# Mutating a minibinder against a DUF3135 protein

The target is a DUF3135 domain-containing protein from Idiomarinaceae.

Target sequence: MNQPYYPVRNRRPQRERKPKPENLSYFEQAFSCLKQAPERIEILRENLAHYQQKKHLPKSAKAAITRFEYLLAVTEDPEEMERRVMEDSYEGRKFRQMPLLLKGLCPE

Starting binder sequence: PTLEELKEIVEEIVEIVKEYMQNWGNPRSVKADIRWFRRKLRIIKEQLRELKREYEDDEEKLKEIEELIKKVEQLIEFFEDFIELLS

Modelled complex:
């Protein structure tokens, strides 16, 4: 924090509390299904490949796709994936911006 | 952008939104994404209106453009209904 930076006067609105987490039950259920049957990671890979081909997506969705690509390159452990995606943090929220990546992980 | 390019964009938007409708699981980010697609369609509608001015002497092309505008208007109304459902 000891870096010089912009003028110090509190010229913007008071900093609010961080945003409350969104409803996470969809993601929790998807990871529960993946943990029960880890071979379903192939469904996640198929979804990733499918949405990587799309040109007309919101920037937040494209960023989430890229984050999942990196995540799958560094781990195949469903527990580690769940911890990173479900983290109550900026990084976790960024993972969660493309829920379609998790479609099909839970059986009908 | 050309008429064919605009047709392709509309087709991709429809495909993606169908996938949201089939697989959404009620996450909050779906509503924001559908709003993004609706804004994209509104932009495409204005681009189509501009294309009509470029092709004012080509009746067949004008008819194609008007049919796509009508389709885009119907999609916007459908997305508005879907956004309301998600609210």
């Amino acid at each position: 924090m000891n870096q010089p930076y912009y003028p110090v006067r509190n010229r913007r609105p008071q900093r609010e509390r961080k945003p409350k987490p969104e409803n996470l039950s969809y993601f929790e259920q998807a990871f529960s299904c993946l943990k029960q049957a880890p071979e379903r990671i192939e469904i996640l890979r198929e979804n990733l490949a499918h949405y990587q081909q799309k040109k007309h997506l919101p920037k937040s969705a494209k960023a989430a796709i890229t984050r999942f690509e990196y995540l799958l390159a560094v781990t195949e452990d469903p527990e580690e994936m769940e911890r990173r995606v479900m983290e109550d943090s900026y990084e976790g929220r960024k993972f969660r911006q493309m829920p379609l990546l998790l479609k099909g992980l839970c059986p009908e | 952008p050309t008429l064919e390019e605009l047709k392709e964009i509309v087709e991709e938007i429809v495909e993606i939104v169908k996938e949201y409708m089939q697989n959404w699981g009620n996450p909050r980010s779906v509503k924001a994404d559908i709003r993004w697609f609706r804004r994209k369609l509104r932009i495409i509608k204005e681009q189509l209106r501009e294309l009509k001015r470029e092709y004012e002497d080509d009746e067949e092309k004008l008819k194609e453009i008007e049919e796509l505008i009508k389709k885009v208007e119907q999609l916007i109304e459908f997305f508005e209904d879907f956004i309301e459902l998600l609210s």

All structures and binding effects here are computed predictions, not measurements.

## Round 1: G25Q

Binder Gly25 sits in a loop and only grazes target Tyr26. Predicted engagement of the target intensifies with G25Q, and the mutation is carried forward.

Gln25 also just brushes Tyr26, so the contacts do not explain the gain. Glycine allows unusual backbone freedom, and replacing it may steady the loop.

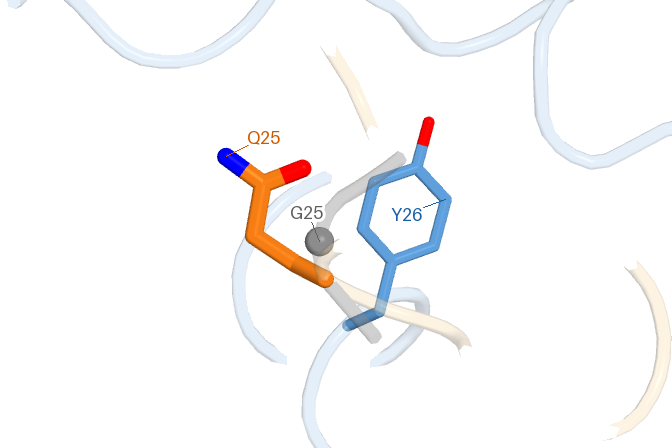
G25Q beside target Tyr26, with the old residue in gray, the new side chain in orange and the target in blue. Dashes in these pictures mark polar contacts in a single prediction; the text goes by what most predictions agree on, which may be fewer bonds.

## Round 2: Y20W

Tyr20, in the binder's first helix, rests against target Leu100. According to the prediction, the Y20W variant binds far worse than the best design so far, so Tyr20 stays.

No reliable pose emerges from which to read new contacts. One possibility is that tryptophan's double ring is too bulky for the space beside Leu100.

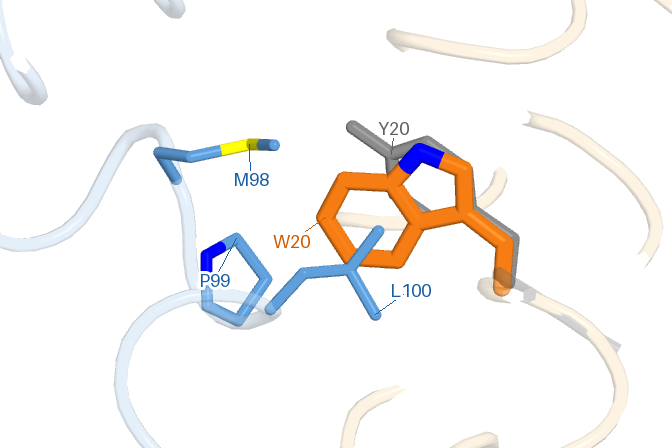
Y20W laid onto the earlier design's pose, with target Met98, Pro99 and Leu100.

## Round 3: N26F

Asn26, in the binder's loop, makes glancing contact with target Asn23. The computed verdict on N26F is a large loss, and the mutation is set aside.

Phe26 lies against target Tyr26, Pro99 and Leu100, and binder Pro27 gains contact with target Phe27. Meanwhile, binder Asn23 loses target Lys103, and binder Phe37 loses target Pro58. The ring suits this nonpolar patch chemically, but fitting it in may disturb the rest of the interface.

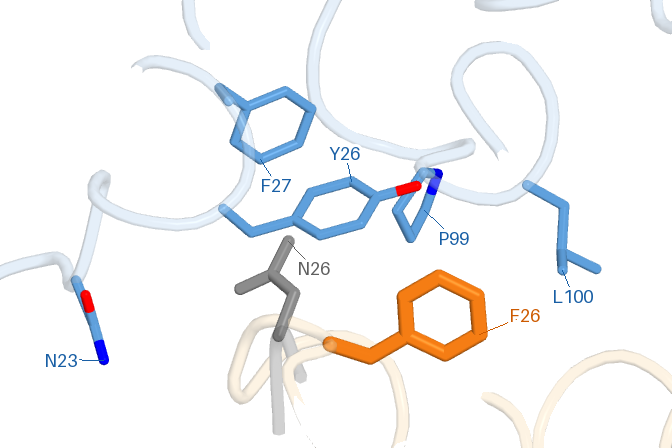
N26F with target Asn23, Tyr26, Phe27, Pro99 and Leu100.

## Round 4: E12I

Glu12, in the binder's first helix, leans on target Lys54 and His56 and hydrogen-bonds to the backbone of Lys55 and His56. Modelled engagement wanes sharply with E12I, so Glu12 stays.

The binder adopts a different pose, in which Ile12 has no lasting contact with the target. An isoleucine side chain cannot form hydrogen bonds, which suggests that the glutamate's bonds help position the helix.

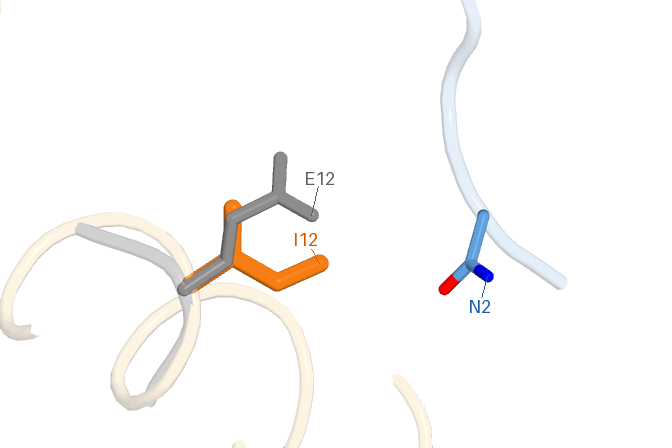
E12I with target Asn2, the earlier binder laid onto the variant's pose.

## Round 5: E19S

Further along that helix, binder Glu19 lies against target His50 and Tyr51 and hydrogen-bonds to both. The E19S variant is predicted to bind far worse than the best design so far and is dropped.

Its placement on the target is too uncertain to interpret. Serine can hydrogen-bond, but it is uncharged and probably too short to reach these partners.

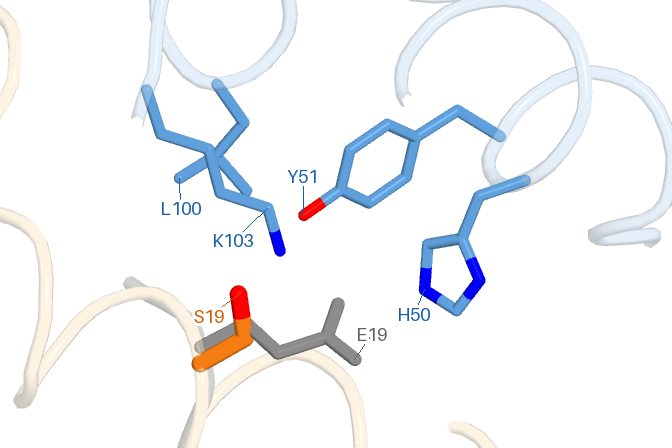
E19S laid onto the earlier design's pose, with target His50, Tyr51, Leu100 and Lys103.

## Round 6: F37L

Phe37, in the binder's second helix, touches target Pro58 in the best design so far. For F37L, the predicted verdict is a large loss, and Phe37 remains.

The binder docks differently, leaving Leu37 without a consistent target partner. Leucine is hydrophobic but smaller and not flat, so the ring's shape may matter, either against the proline or within the binder itself.

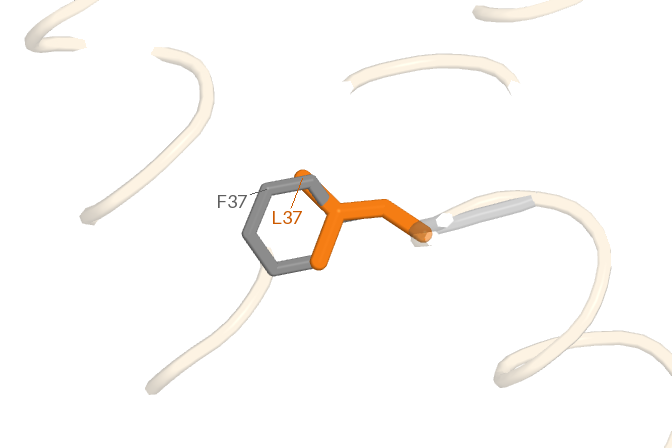
F37L, with the earlier binder laid onto the variant's pose and no target residue near enough to draw.

## Round 7: E19D

This round shortens binder Glu19, the partner of target His50 and Tyr51, by one carbon. Predicted engagement persists about unchanged with E19D, and the design keeps Glu19.

Asp19 retains the hydrogen bond to Tyr51 and gives up His50, but it touches target Leu100 and forms a salt bridge with target Lys103. The new contacts plausibly offset the lost ones. Taken with E19S, this suggests that a carboxylate matters more here than its exact reach.

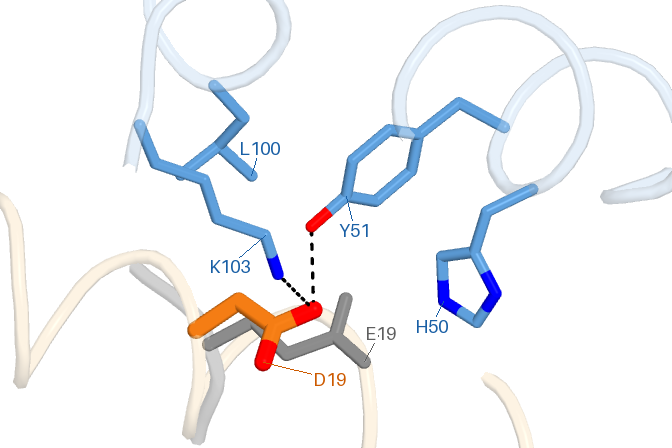
E19D with target His50, Tyr51, Leu100 and Lys103.

## Round 8: Q25Y

Binder Gln25 still only skims target Tyr26. According to the prediction, the Q25Y variant binds about as well as the best design so far, and Gln25 stays.

Tyr25 settles against target Tyr26 and Pro99, while binder Phe37 loses touch with target Pro58. Aromatic rings pair well with other rings and with proline, but any benefit may be cancelled by the contact lost elsewhere.

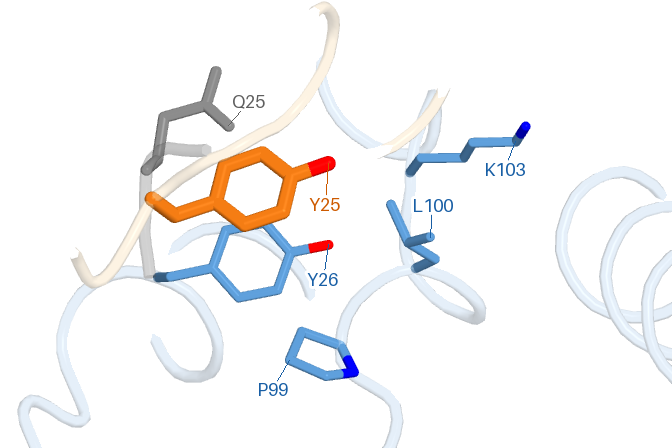
Q25Y with target Tyr26, Pro99, Leu100 and Lys103.

## Round 9: N26H

Histidine now replaces binder Asn26, which lightly brushes target Asn23. The computed verdict on N26H is roughly neutral, and it is not adopted.

His26 finds no stable partner on the target, and binder Phe37 again parts from target Pro58. Exchanging one loosely engaged polar residue for another seems to matter little.

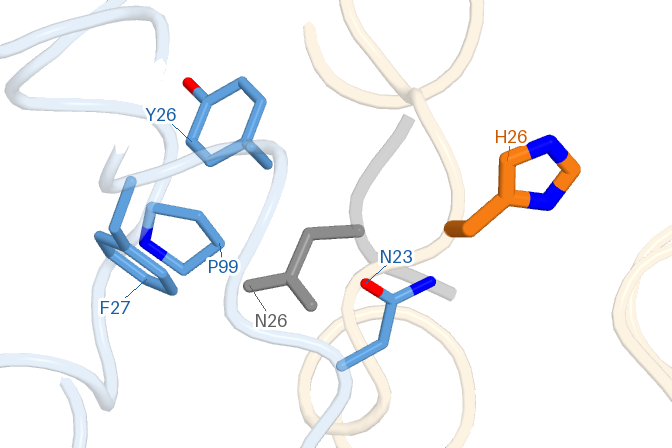
N26H with target Asn23, Tyr26, Phe27 and Pro99.

## Round 10: F37I

Binder Phe37, resting on target Pro58, becomes isoleucine. Predicted engagement falls steeply with F37I, so phenylalanine stays.

The variant has no dependable pose. Both branched aliphatic replacements fare badly, yet Q25Y and N26H lose the Pro58 contact at no clear cost. That contact alone is therefore an unlikely explanation, and the ring may instead support the binder's own shape.

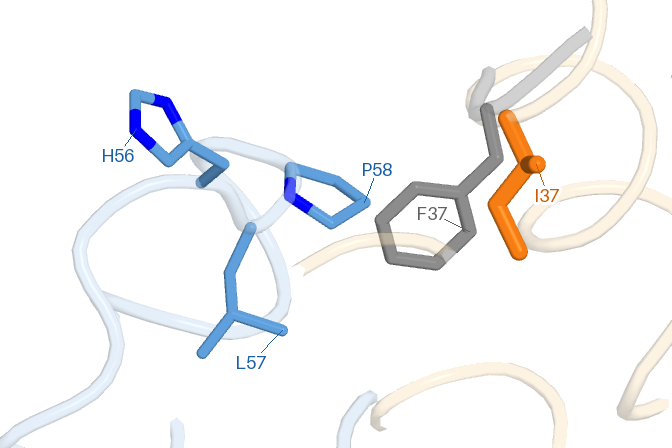
F37I laid onto the earlier design's pose, with target His56, Leu57 and Pro58.

## Round 11: N23M

Asn23, in the binder's loop, sits against target Leu100 and Lys103. The N23M variant is predicted to bind better than the best design so far, and the mutation is carried forward alongside G25Q.

Met23 contacts target Tyr26, Pro99 and Leu100. Its neighbors join in: binder Trp24 meets target Tyr26, and binder Gln25 touches and hydrogen-bonds to target Ser25, although binder Phe37 leaves target Pro58. Flexible, nonpolar methionine likely fits this hydrophobic patch better than a small amide does, helping the loop settle onto the target.

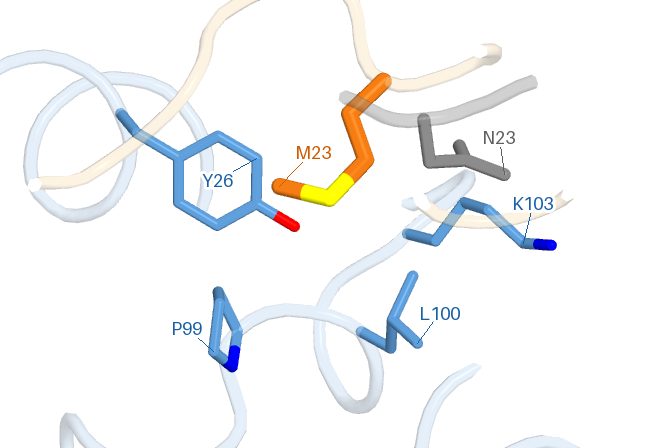
N23M with target Tyr26, Pro99, Leu100 and Lys103.

## Round 12: S29Y

Ser29, early in the binder's second helix, touches target Gln97. For S29Y, the modelled verdict is a large loss, and serine stays.

Tyr29 hydrogen-bonds to target Glu22 and presses against Glu22, Phe27 and Pro99, while binder Asn26 gains contact with target Tyr26. However, binder Trp24 loses target Tyr26, and binder Gln25 loses its hold on target Ser25. The large ring probably displaces the loop, costing more than its own contacts return.

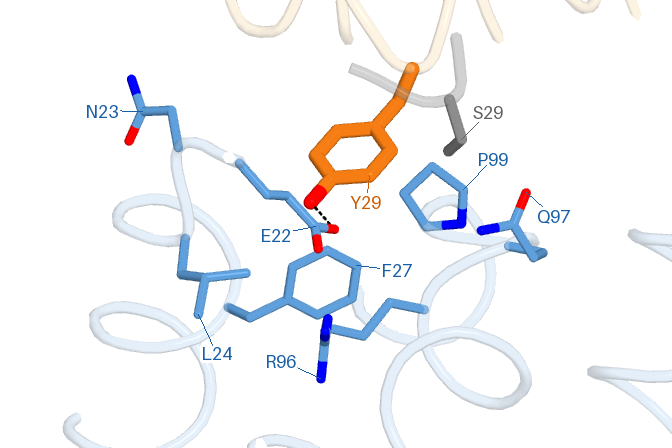
S29Y with target Glu22, Asn23, Leu24, Phe27, Arg96, Gln97 and Pro99.

## Round 13: E12D

Binder Glu12 still lies along target Lys54 and His56, hydrogen-bonding to the backbone of Lys55 and His56. Computed engagement wanes with E12D, and the mutation is dropped.

Asp12 only grazes His56, and the backbone bonds disappear. Since the charge is unchanged, lost reach is the likely cause. The same shortening is tolerated at position 19, where aspartate finds other partners.

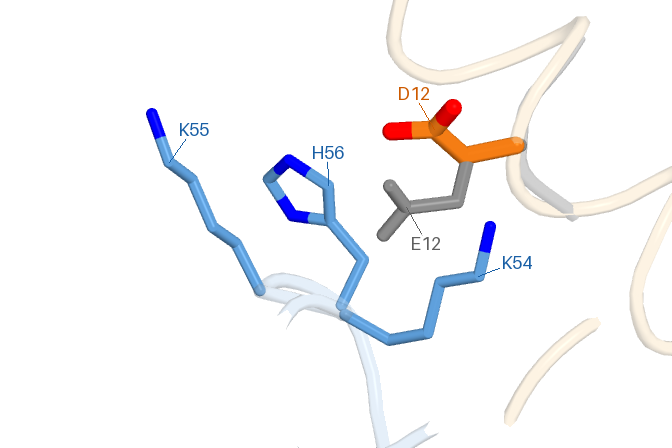
E12D with target Lys54, Lys55 and His56.

## Round 14: N26F

N26F returns in a binder that now carries Met23, where Asn26 makes no persistent target contact. According to the prediction, this variant binds better than the best design so far, and N26F is carried forward.

Phe26 has no persistent target contact either, so its contacts do not account for the gain. Met23 now occupies the patch that Phe26 takes in round 3, perhaps leaving the ring to stabilize the binder's loop. A mutation's effect can reverse when its neighbors change.

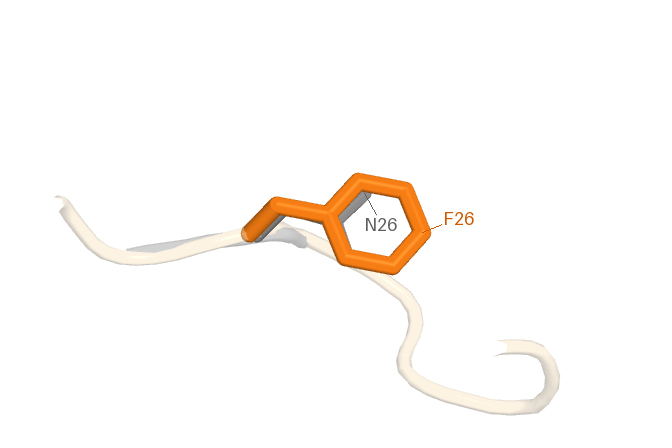
N26F, with no target residue near enough to draw.

## Round 15: Q25M

Binder Gln25 now hydrogen-bonds to target Ser25, Gln29 and the backbone of Tyr26, and also rests against Tyr26. The predicted verdict on Q25M is about neutral, so Gln25 stays.

Met25 lies against target Ser25 and Tyr26 without those hydrogen bonds, and nonpolar contact may compensate. Tyrosine and methionine each roughly match glutamine, suggesting that replacing glycine matters more than any particular bond.

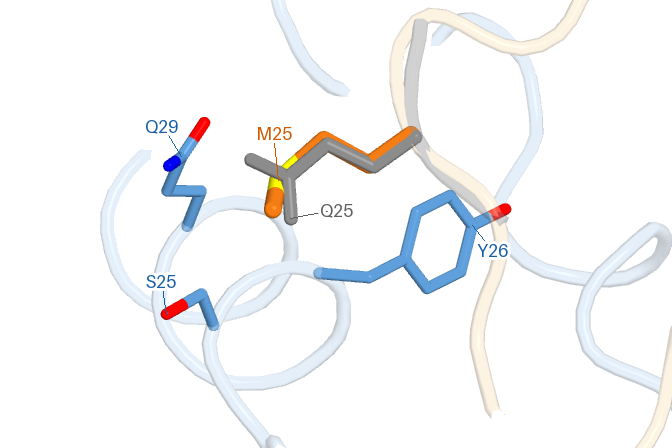
Q25M with target Ser25, Tyr26 and Gln29.

## Round 16: E12I

E12I is tried again, now with Met23 and Phe26 in the binder. Glu12 still touches target Lys54 and His56 and bonds to the backbone of Lys55 and His56. Predicted engagement weakens, and Glu12 stays.

Ile12 touches only His56, while binder Phe37 regains target Pro58 and binder Lys40 meets target His56. The loss is milder than in round 4, perhaps because the revised loop helps hold the binder in place. Even so, the added contacts apparently cannot replace the backbone hydrogen bonds.

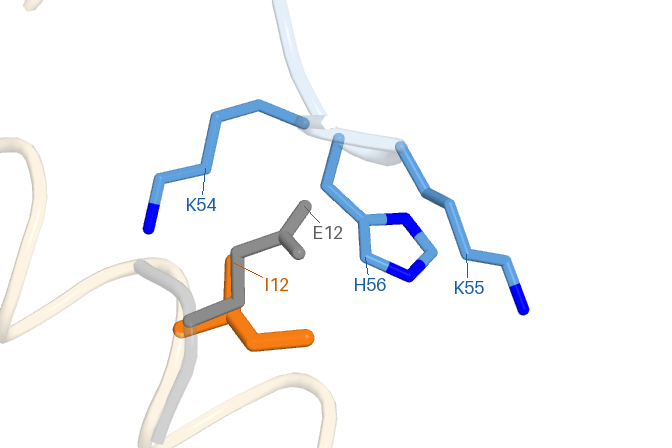
E12I with target Lys54, Lys55 and His56.

## The design with N23M, G25Q and N26F

The best design overall is the one from round 14, whose three mutations all lie in the loop between the first two helices. It is predicted to bind far better than the starting design, and its interface is modelled with confidence.

Final binder sequence: PTLEELKEIVEEIVEIVKEYMQMWQFPRSVKADIRWFRRKLRIIKEQLRELKREYEDDEEKLKEIEELIKKVEQLIEFFEDFIELLS

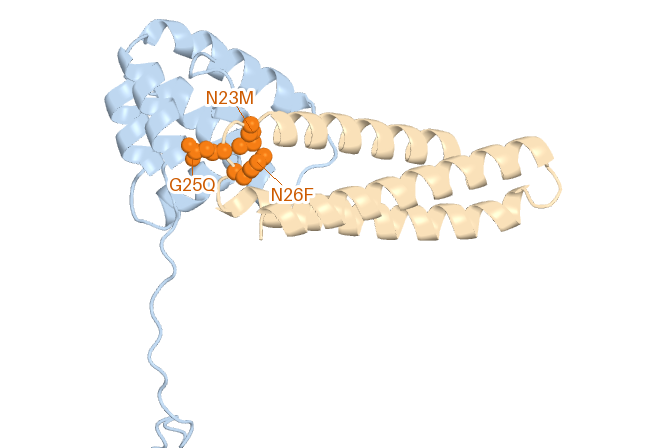
The whole final complex, with the target in pale blue, the binder in pale orange and the N23M, G25Q and N26F side chains as orange spheres.

## What this target wants from a binder

On the binder's first helix, the predictions favor well-placed acids. Position 12 calls for glutamate, which reaches the backbone of target Lys55 and His56. Position 19 accepts glutamate or aspartate, both bonding to target Tyr51. Position 20 favors tyrosine over tryptophan against target Leu100.

In the loop, they favor flexible, nonpolar methionine at 23, facing target Tyr26, Pro99 and Leu100. Position 25 accepts glutamine, tyrosine or methionine in the settings tried. Phenylalanine at 26 helps only in the design that already has Met23. On the second helix, they favor small serine at 29 and aromatic phenylalanine at 37, even though Phe37 is not among the final target contacts.

Other binder residues share in the modelled interface, though their preferences are untested. Ile9, Ile16, Asp33 and Trp36 line the target loop from Lys54 to Pro58, where binder Glu15 forms a salt bridge with Lys54. Binder Trp24 and Pro27 both meet target Tyr26, and binder Arg28 hydrogen-bonds to the backbone of target Lys20 and Pro21.

The predictions argue against shortening or removing the acid at 12, serine at 19, glycine at 25, bulkier rings at 20, a large residue such as tyrosine at 29, and leucine or isoleucine at 37. They also warn against counting new contacts as gains without checking what is lost elsewhere.